Client: The target is bacterial 3-dehydroquinate dehydratase: MEQRLNILVVHGPNLNLLGQRDRDKYGSLTLGEINEQIRLHAAQLGVEVAFFQSNHEGALIDYFQLETSRAADGVLLNPGALIRYAYSFRQALVDLGKPVMEVHMSDIAKTGVNKQINVLDDVRVGQVCGLKEQSYYEGLQQLVAYILQQRA

The starting minibinder is: SLAALNAAANAIIKAMMLVNEEFPGGKGRKEKRKLMKKLKKEFRALQKAQKKARKKAKKKKKKR

Computed backbone of the complex, before any changes:
Amino acid sequence: MEQRLNILVVHGPNLNLLGQRDRDKYGSLTLGEINEQIRLHAAQLGVEVAFFQSNHEGALIDYFQLETSRAADGVLLNPGALIRYAYSFRQALVDLGKPVMEVHMSDIAKTGVNKQINVLDDVRVGQVCGLKEQSYYEGLQQLVAYILQQRA
Amino acid sequence: SLAALNAAANAIIKAMMLVNEEFPGGKGRKEKRKLMKKLKKEFRALQKAQKKARKKAKKKKKKR
Repeated sequence: MEQRLNILVVHGPNLNLLGQRDRDKYGSLTLGEINEQIRLHAAQLGVEVAFFQSNHEGALIDYFQLETSRAADGVLLNPGALIRYAYSFRQALVDLGKPVMEVHMSDIAKTGVNKQINVLDDVRVGQVCGLKEQSYYEGLQQLVAYILQQRA
Repeated sequence: SLAALNAAANAIIKAMMLVNEEFPGGKGRKEKRKLMKKLKKEFRALQKAQKKARKKAKKKKKKR
């Protein structure tokens, strides 16, 4: 009866360089270290996670089309700058049909001079920004809570 | 503290899991939804407390 939730943790372009970038915006952890911490946070909740990162929009689209991805319960997603232009990536998430929690390590609200487009606004179930690696941990909590509430 | 708030949030999530396990399927659905609504409210309150605690910690760092 009980099945552990399985969450896809997906990182978009340039996030492979975490640990080598501006510490004030992104913290000091590498992507590998962040993934390990996400795994530990998920384990505390009895939730399983799978990790994927690509700098290529098409690879991210292909990843969401895998049968293993279609079997997942939700997506914890740091899309990076794809939110500003990547409608094909957006469609891949719509077609996947799973809850998407959008996270950003930096505060993306500070970069907008005018109302900037976010192609995921009507796709995501929530958003956590500007907490460095904590954005992932709080995003995971919110995503898991969302899924559990929907299944009530 | 932020650590205590995180632990409380995890405890609420685990309680949600237990509610789903205790009321699987149609029987007790009304009671299940009632309990889940309570847990959702508590979770939202913790999210607000976490946000408030982060703002307080950020002010403390700037003062230094």

Consultant: All structures and effects discussed here are computed predictions, not measurements.

Client: The first candidate is R54F. Binder Arg54, on helix 2, touches target Leu131 and forms a salt bridge with Glu138. What happens?

Consultant: It ranks higher and becomes the reference, the design that further mutations build on. Phe54 gives up the salt bridge but lies against target Leu131, Lys132 and Gln134. A broad ring probably suits the leucine and its neighbours' hydrocarbon segments.

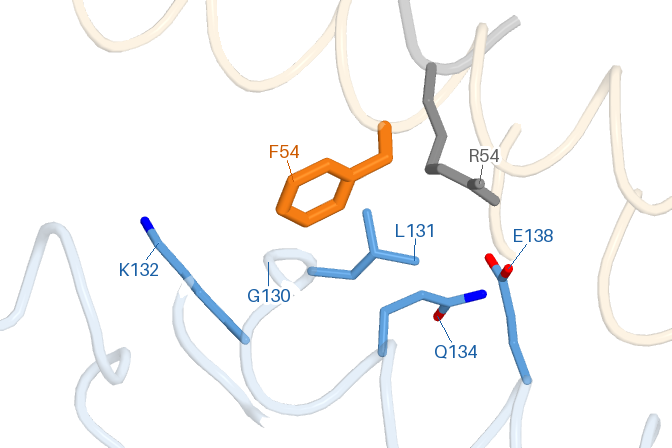
R54F, with the old side chain gray, the new one orange, and target residues including Leu131, Gln134 and Glu138 blue. Here and below, any dashes link polar atoms that lie close in one sampled model; the description keeps to bonds found in a majority of the models.

Client: And K14R+E22I, on helix 1? Binder Lys14 hydrogen-bonds to the backbone of target Gln44, while binder Glu22 has no consistent partner.

Consultant: The ranking is about level, so the reference stays. Arg14 keeps the bond and adds contact with target Leu45, to no evident benefit. Binder Ile22 remains unengaged.

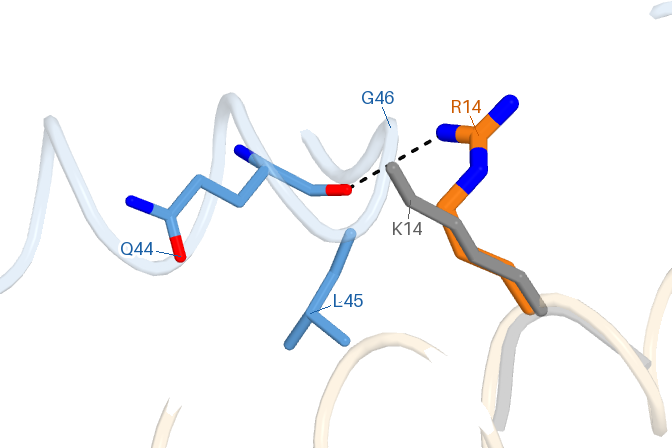
K14R beside target Gln44, Leu45 and Gly46.

Client: What about K32L+Q50N, on helix 2? Lys32 touches target Ala152, and Gln50 rests on target Glu138 while hydrogen-bonding to Gln141.

Consultant: This is a far poorer predicted binder. It cannot be placed reliably on the target, so its contacts are unknown, and neither mutation can be blamed alone.

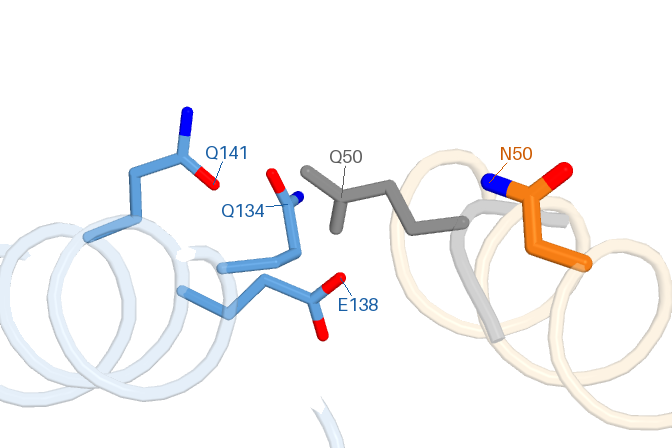
Q50N overlaid on the earlier design's pose, near target Gln134, Glu138 and Gln141.

Client: How does E21Q fare? In the reference, binder Glu21 makes no lasting target contact.

Consultant: The predicted effect is neutral, and the mutation is dropped. Gln21 only grazes target Glu2, suggesting that charge matters little here.

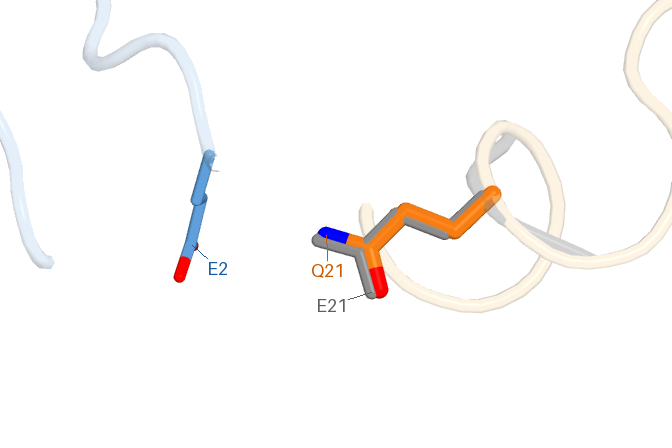
E21Q near target Glu2.

Client: And K40E+F54V? Binder Lys40, on helix 2, meets target Gln149, while Phe54 covers target Leu131, Lys132 and Gln134.

Consultant: It ranks lower. Glu40 still meets target Gln149, but Val54 no longer reaches target Lys132, and binder Ile13 loses target Val144. Valine may be too small, though the charge reversal could also contribute.

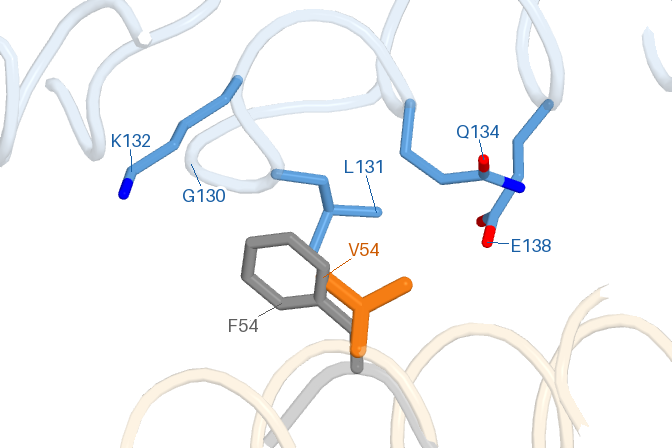
F54V with target Leu131, Lys132 and Gln134.

Client: What if F54W puts a larger ring against those same three target residues?

Consultant: The ranking hardly moves, so Phe54 stays. Trp54 keeps those contacts and hydrogen-bonds to the backbone of target Leu131, while binder Ile13 loses target Val144. Either aromatic ring seems adequate for this patch.

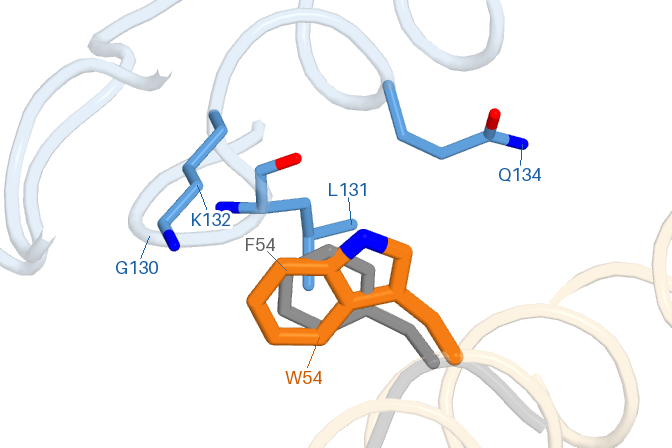
F54W beside target Gly130, Leu131, Lys132 and Gln134.

Client: What about I13Y? Binder Ile13, on helix 1, sits against target Leu45, Gln141 and Val144.

Consultant: By the model, this candidate is far less likely to bind. No dependable complex emerges, but a plausible inference is that tyrosine's long ring and polar hydroxyl fit badly in a snug, largely nonpolar site.

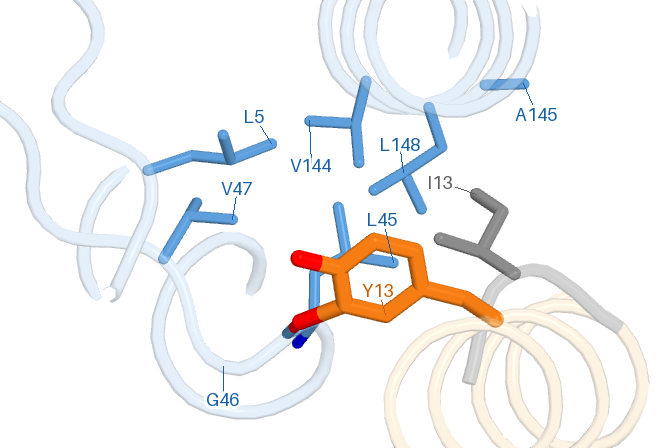
I13Y among target Leu45, Val47, Val144 and Leu148.

Client: And L2F? Binder Leu2, at the start of helix 1, leans on target Gln134.

Consultant: The predicted effect is negative. Phe2 finds no stable contact, binder Asn6 trades its hydrogen bond with target Gln134 for other partners, and binder Ile13 loses target Val144. The ring may alter how the helix sits.

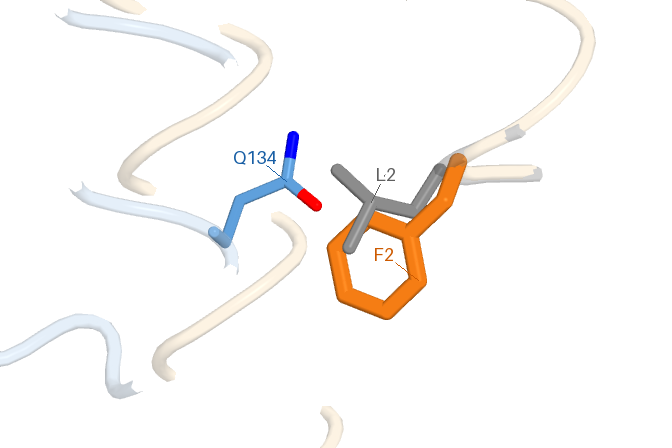
L2F near target Gln134.

Client: How about K14L+N20L, on helix 1? Lys14 and Asn20 hydrogen-bond to the target backbone at Gln44 and Leu148, respectively.

Consultant: The pair gives a better predicted binder and joins R54F in the new reference. Both bonds disappear, but Leu14 nestles against target Leu45, and Leu20 against target Leu148 and Ala152. Matching nonpolar surfaces probably outweighs hydrogen bonds that compete with water, though each leucine's share is unknown.

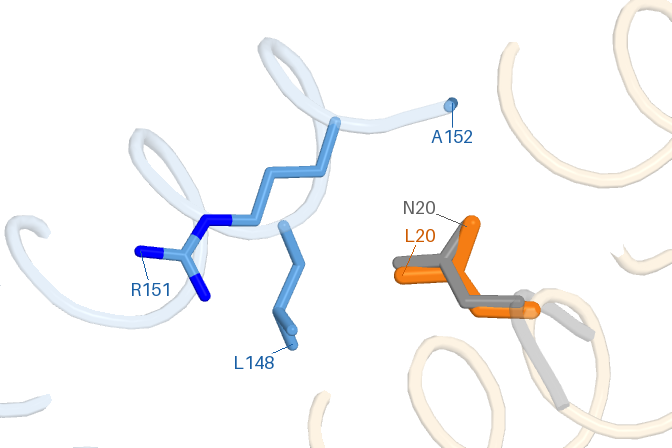
N20L with target Leu148, Arg151 and Ala152.

Client: What does F54W do on this reference, where Phe54 still touches target Leu131, Lys132 and Gln134?

Consultant: It again makes no appreciable difference, and Phe54 remains. Tryptophan covers the same residues and bonds to the backbone of target Leu131, so an added hydrogen bond need not raise the ranking.

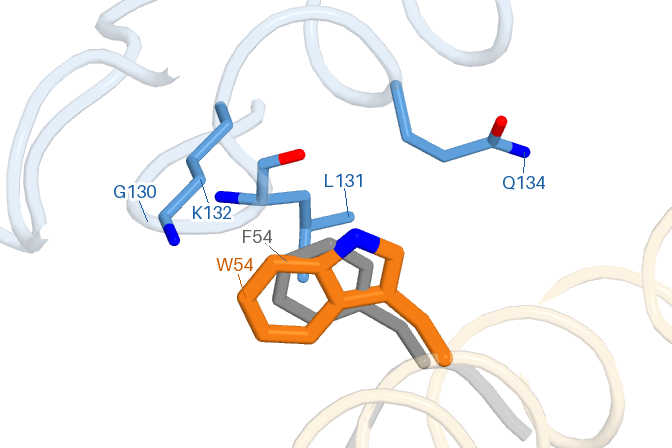
F54W against target Leu131, Lys132 and Gln134.

Client: And K51R? Binder Lys51, on helix 2, just brushes target Glu138.

Consultant: It ranks about the same and is not kept. Arg51 gains a salt bridge to target Glu138 and contact with Leu131. The cost of shedding water and immobilising a flexible side chain may offset those gains.

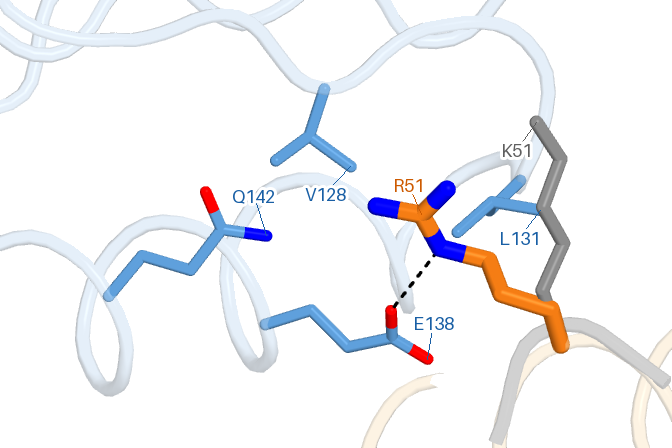
K51R near target Val128, Leu131, Glu138 and Gln142.

Client: What about N6R+F54W? Binder Asn6, on helix 1, hydrogen-bonds to target Gln134 and, through its own backbone, to Gln141. Phe54 occupies its usual patch around target Leu131.

Consultant: This candidate ranks lower. Arg6 keeps both bonds and reaches target His41, but Trp54 touches only target Leu131 and Gln134. Binder Leu2 loses target Gln134, and binder Ile13 loses target Val144. Since F54W alone is neutral, suspicion falls on N6R.

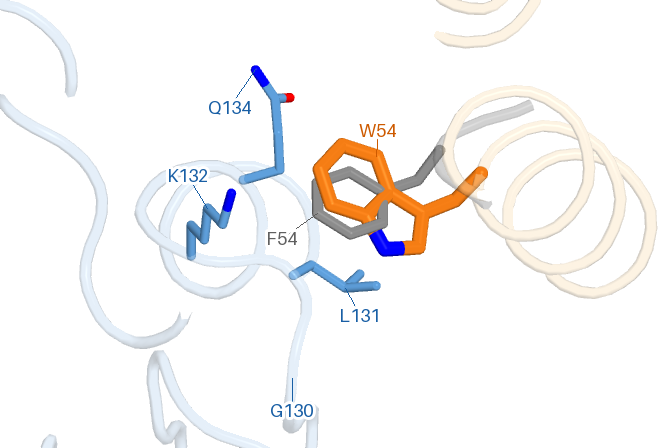
F54W with target Gly130, Leu131, Lys132 and Gln134.

Client: And N6R alone, replacing the asparagine that bonds to target Gln134 and Gln141?

Consultant: It is a poorer predicted binder, which supports that suspicion. Both bonds survive, yet binder Leu2 and Ile13 lose the same contacts. Accommodating the longer arginine probably disturbs packing along helix 1.

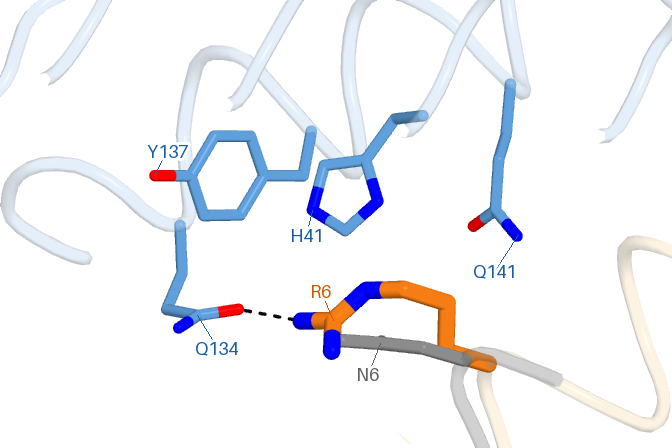
N6R among target His41, Gln134, Tyr137 and Gln141.

Client: How does L2N fare, changing the leucine that rests on target Gln134?

Consultant: Binding is less likely, by the model. Asn2 scarcely reaches target Gln134, and binder Asn6 and Phe54 lose their hold on it too. With both phenylalanine and asparagine ranking lower, leucine's shape and nonpolar character may both matter.

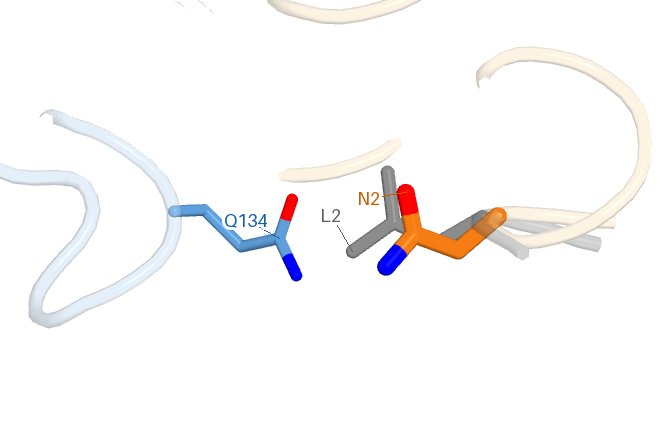
L2N beside target Gln134.

Client: And Q50N+K62H? Binder Gln50 contacts target Glu138 and bonds to Gln141, while binder Lys62, near the end of helix 2, has no regular partner.

Consultant: The predicted effect is negative. Asn50 loses the bond and only skims target Gln134 and Glu138, while binder His62 stays unengaged. Asparagine, one carbon shorter, probably lacks the reach, although neither candidate containing Q50N isolates it.

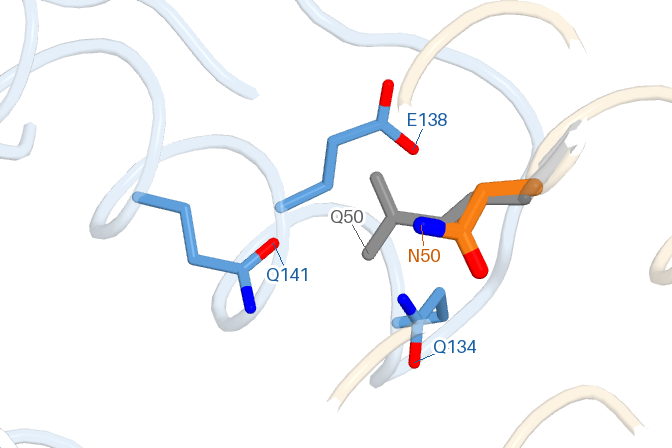
Q50N near target Gln134, Glu138 and Gln141.

Client: What about A9Y+M16F, on helix 1? Ala9 lightly touches target Gln141, and Met16 lies against target Ala145 and Leu148.

Consultant: It ranks far lower, with no trustworthy placement from which to read contacts. The rings may crowd the interface, but either or both could be responsible.

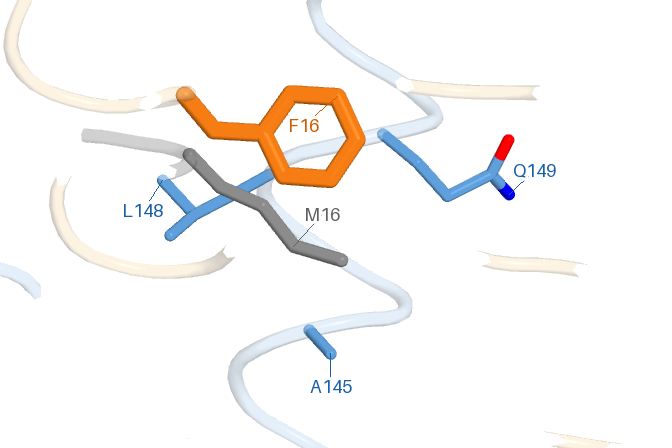
M16F with target Ala145, Leu148 and Gln149.

Client: Which design is best overall?

Consultant: The one carrying K14L+N20L+R54F, a far better predicted binder than the start, with a confidently modelled interface: SLAALNAAANAIILAMMLVLEEFPGGKGRKEKRKLMKKLKKEFRALQKAQKKAFKKAKKKKKKR

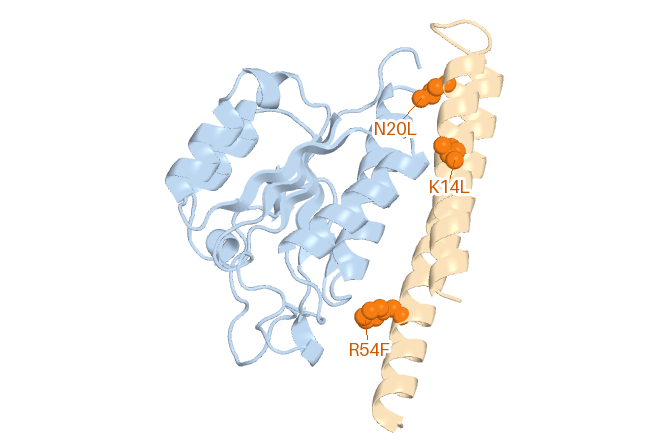
The final complex, with the target pale blue, the binder pale orange, and the side chains of K14L, N20L and R54F as orange spheres.

Client: What does this target want from a binder?

Consultant: The predictions favor nonpolar, nonaromatic side chains along helix 1. Binder Ile13, Leu14, Met16, Met17 and Leu20 cover the target surface formed by Leu45, Val144, Ala145, Leu148 and Ala152. Binder Met36 and Phe43 add packing from helix 2, though they, like Met17, are never varied.

They also favor an aromatic ring at binder position 54, against target Leu131, Lys132 and Gln134, and leucine at position 2. Polar side chains of suitable length complete the interface: binder Asn6, Gln50 and the unvaried Asn10 and Gln47 hydrogen-bond to target glutamines.

The predictions argue against tyrosine at binder position 13, arginine at 6, and phenylalanine or asparagine at 2. Judged only in pairs, rings at 9 and 16 and shorter side chains at 50 and 54 also look unfavorable. Close fit appears to count for more here than an extra hydrogen bond or salt bridge.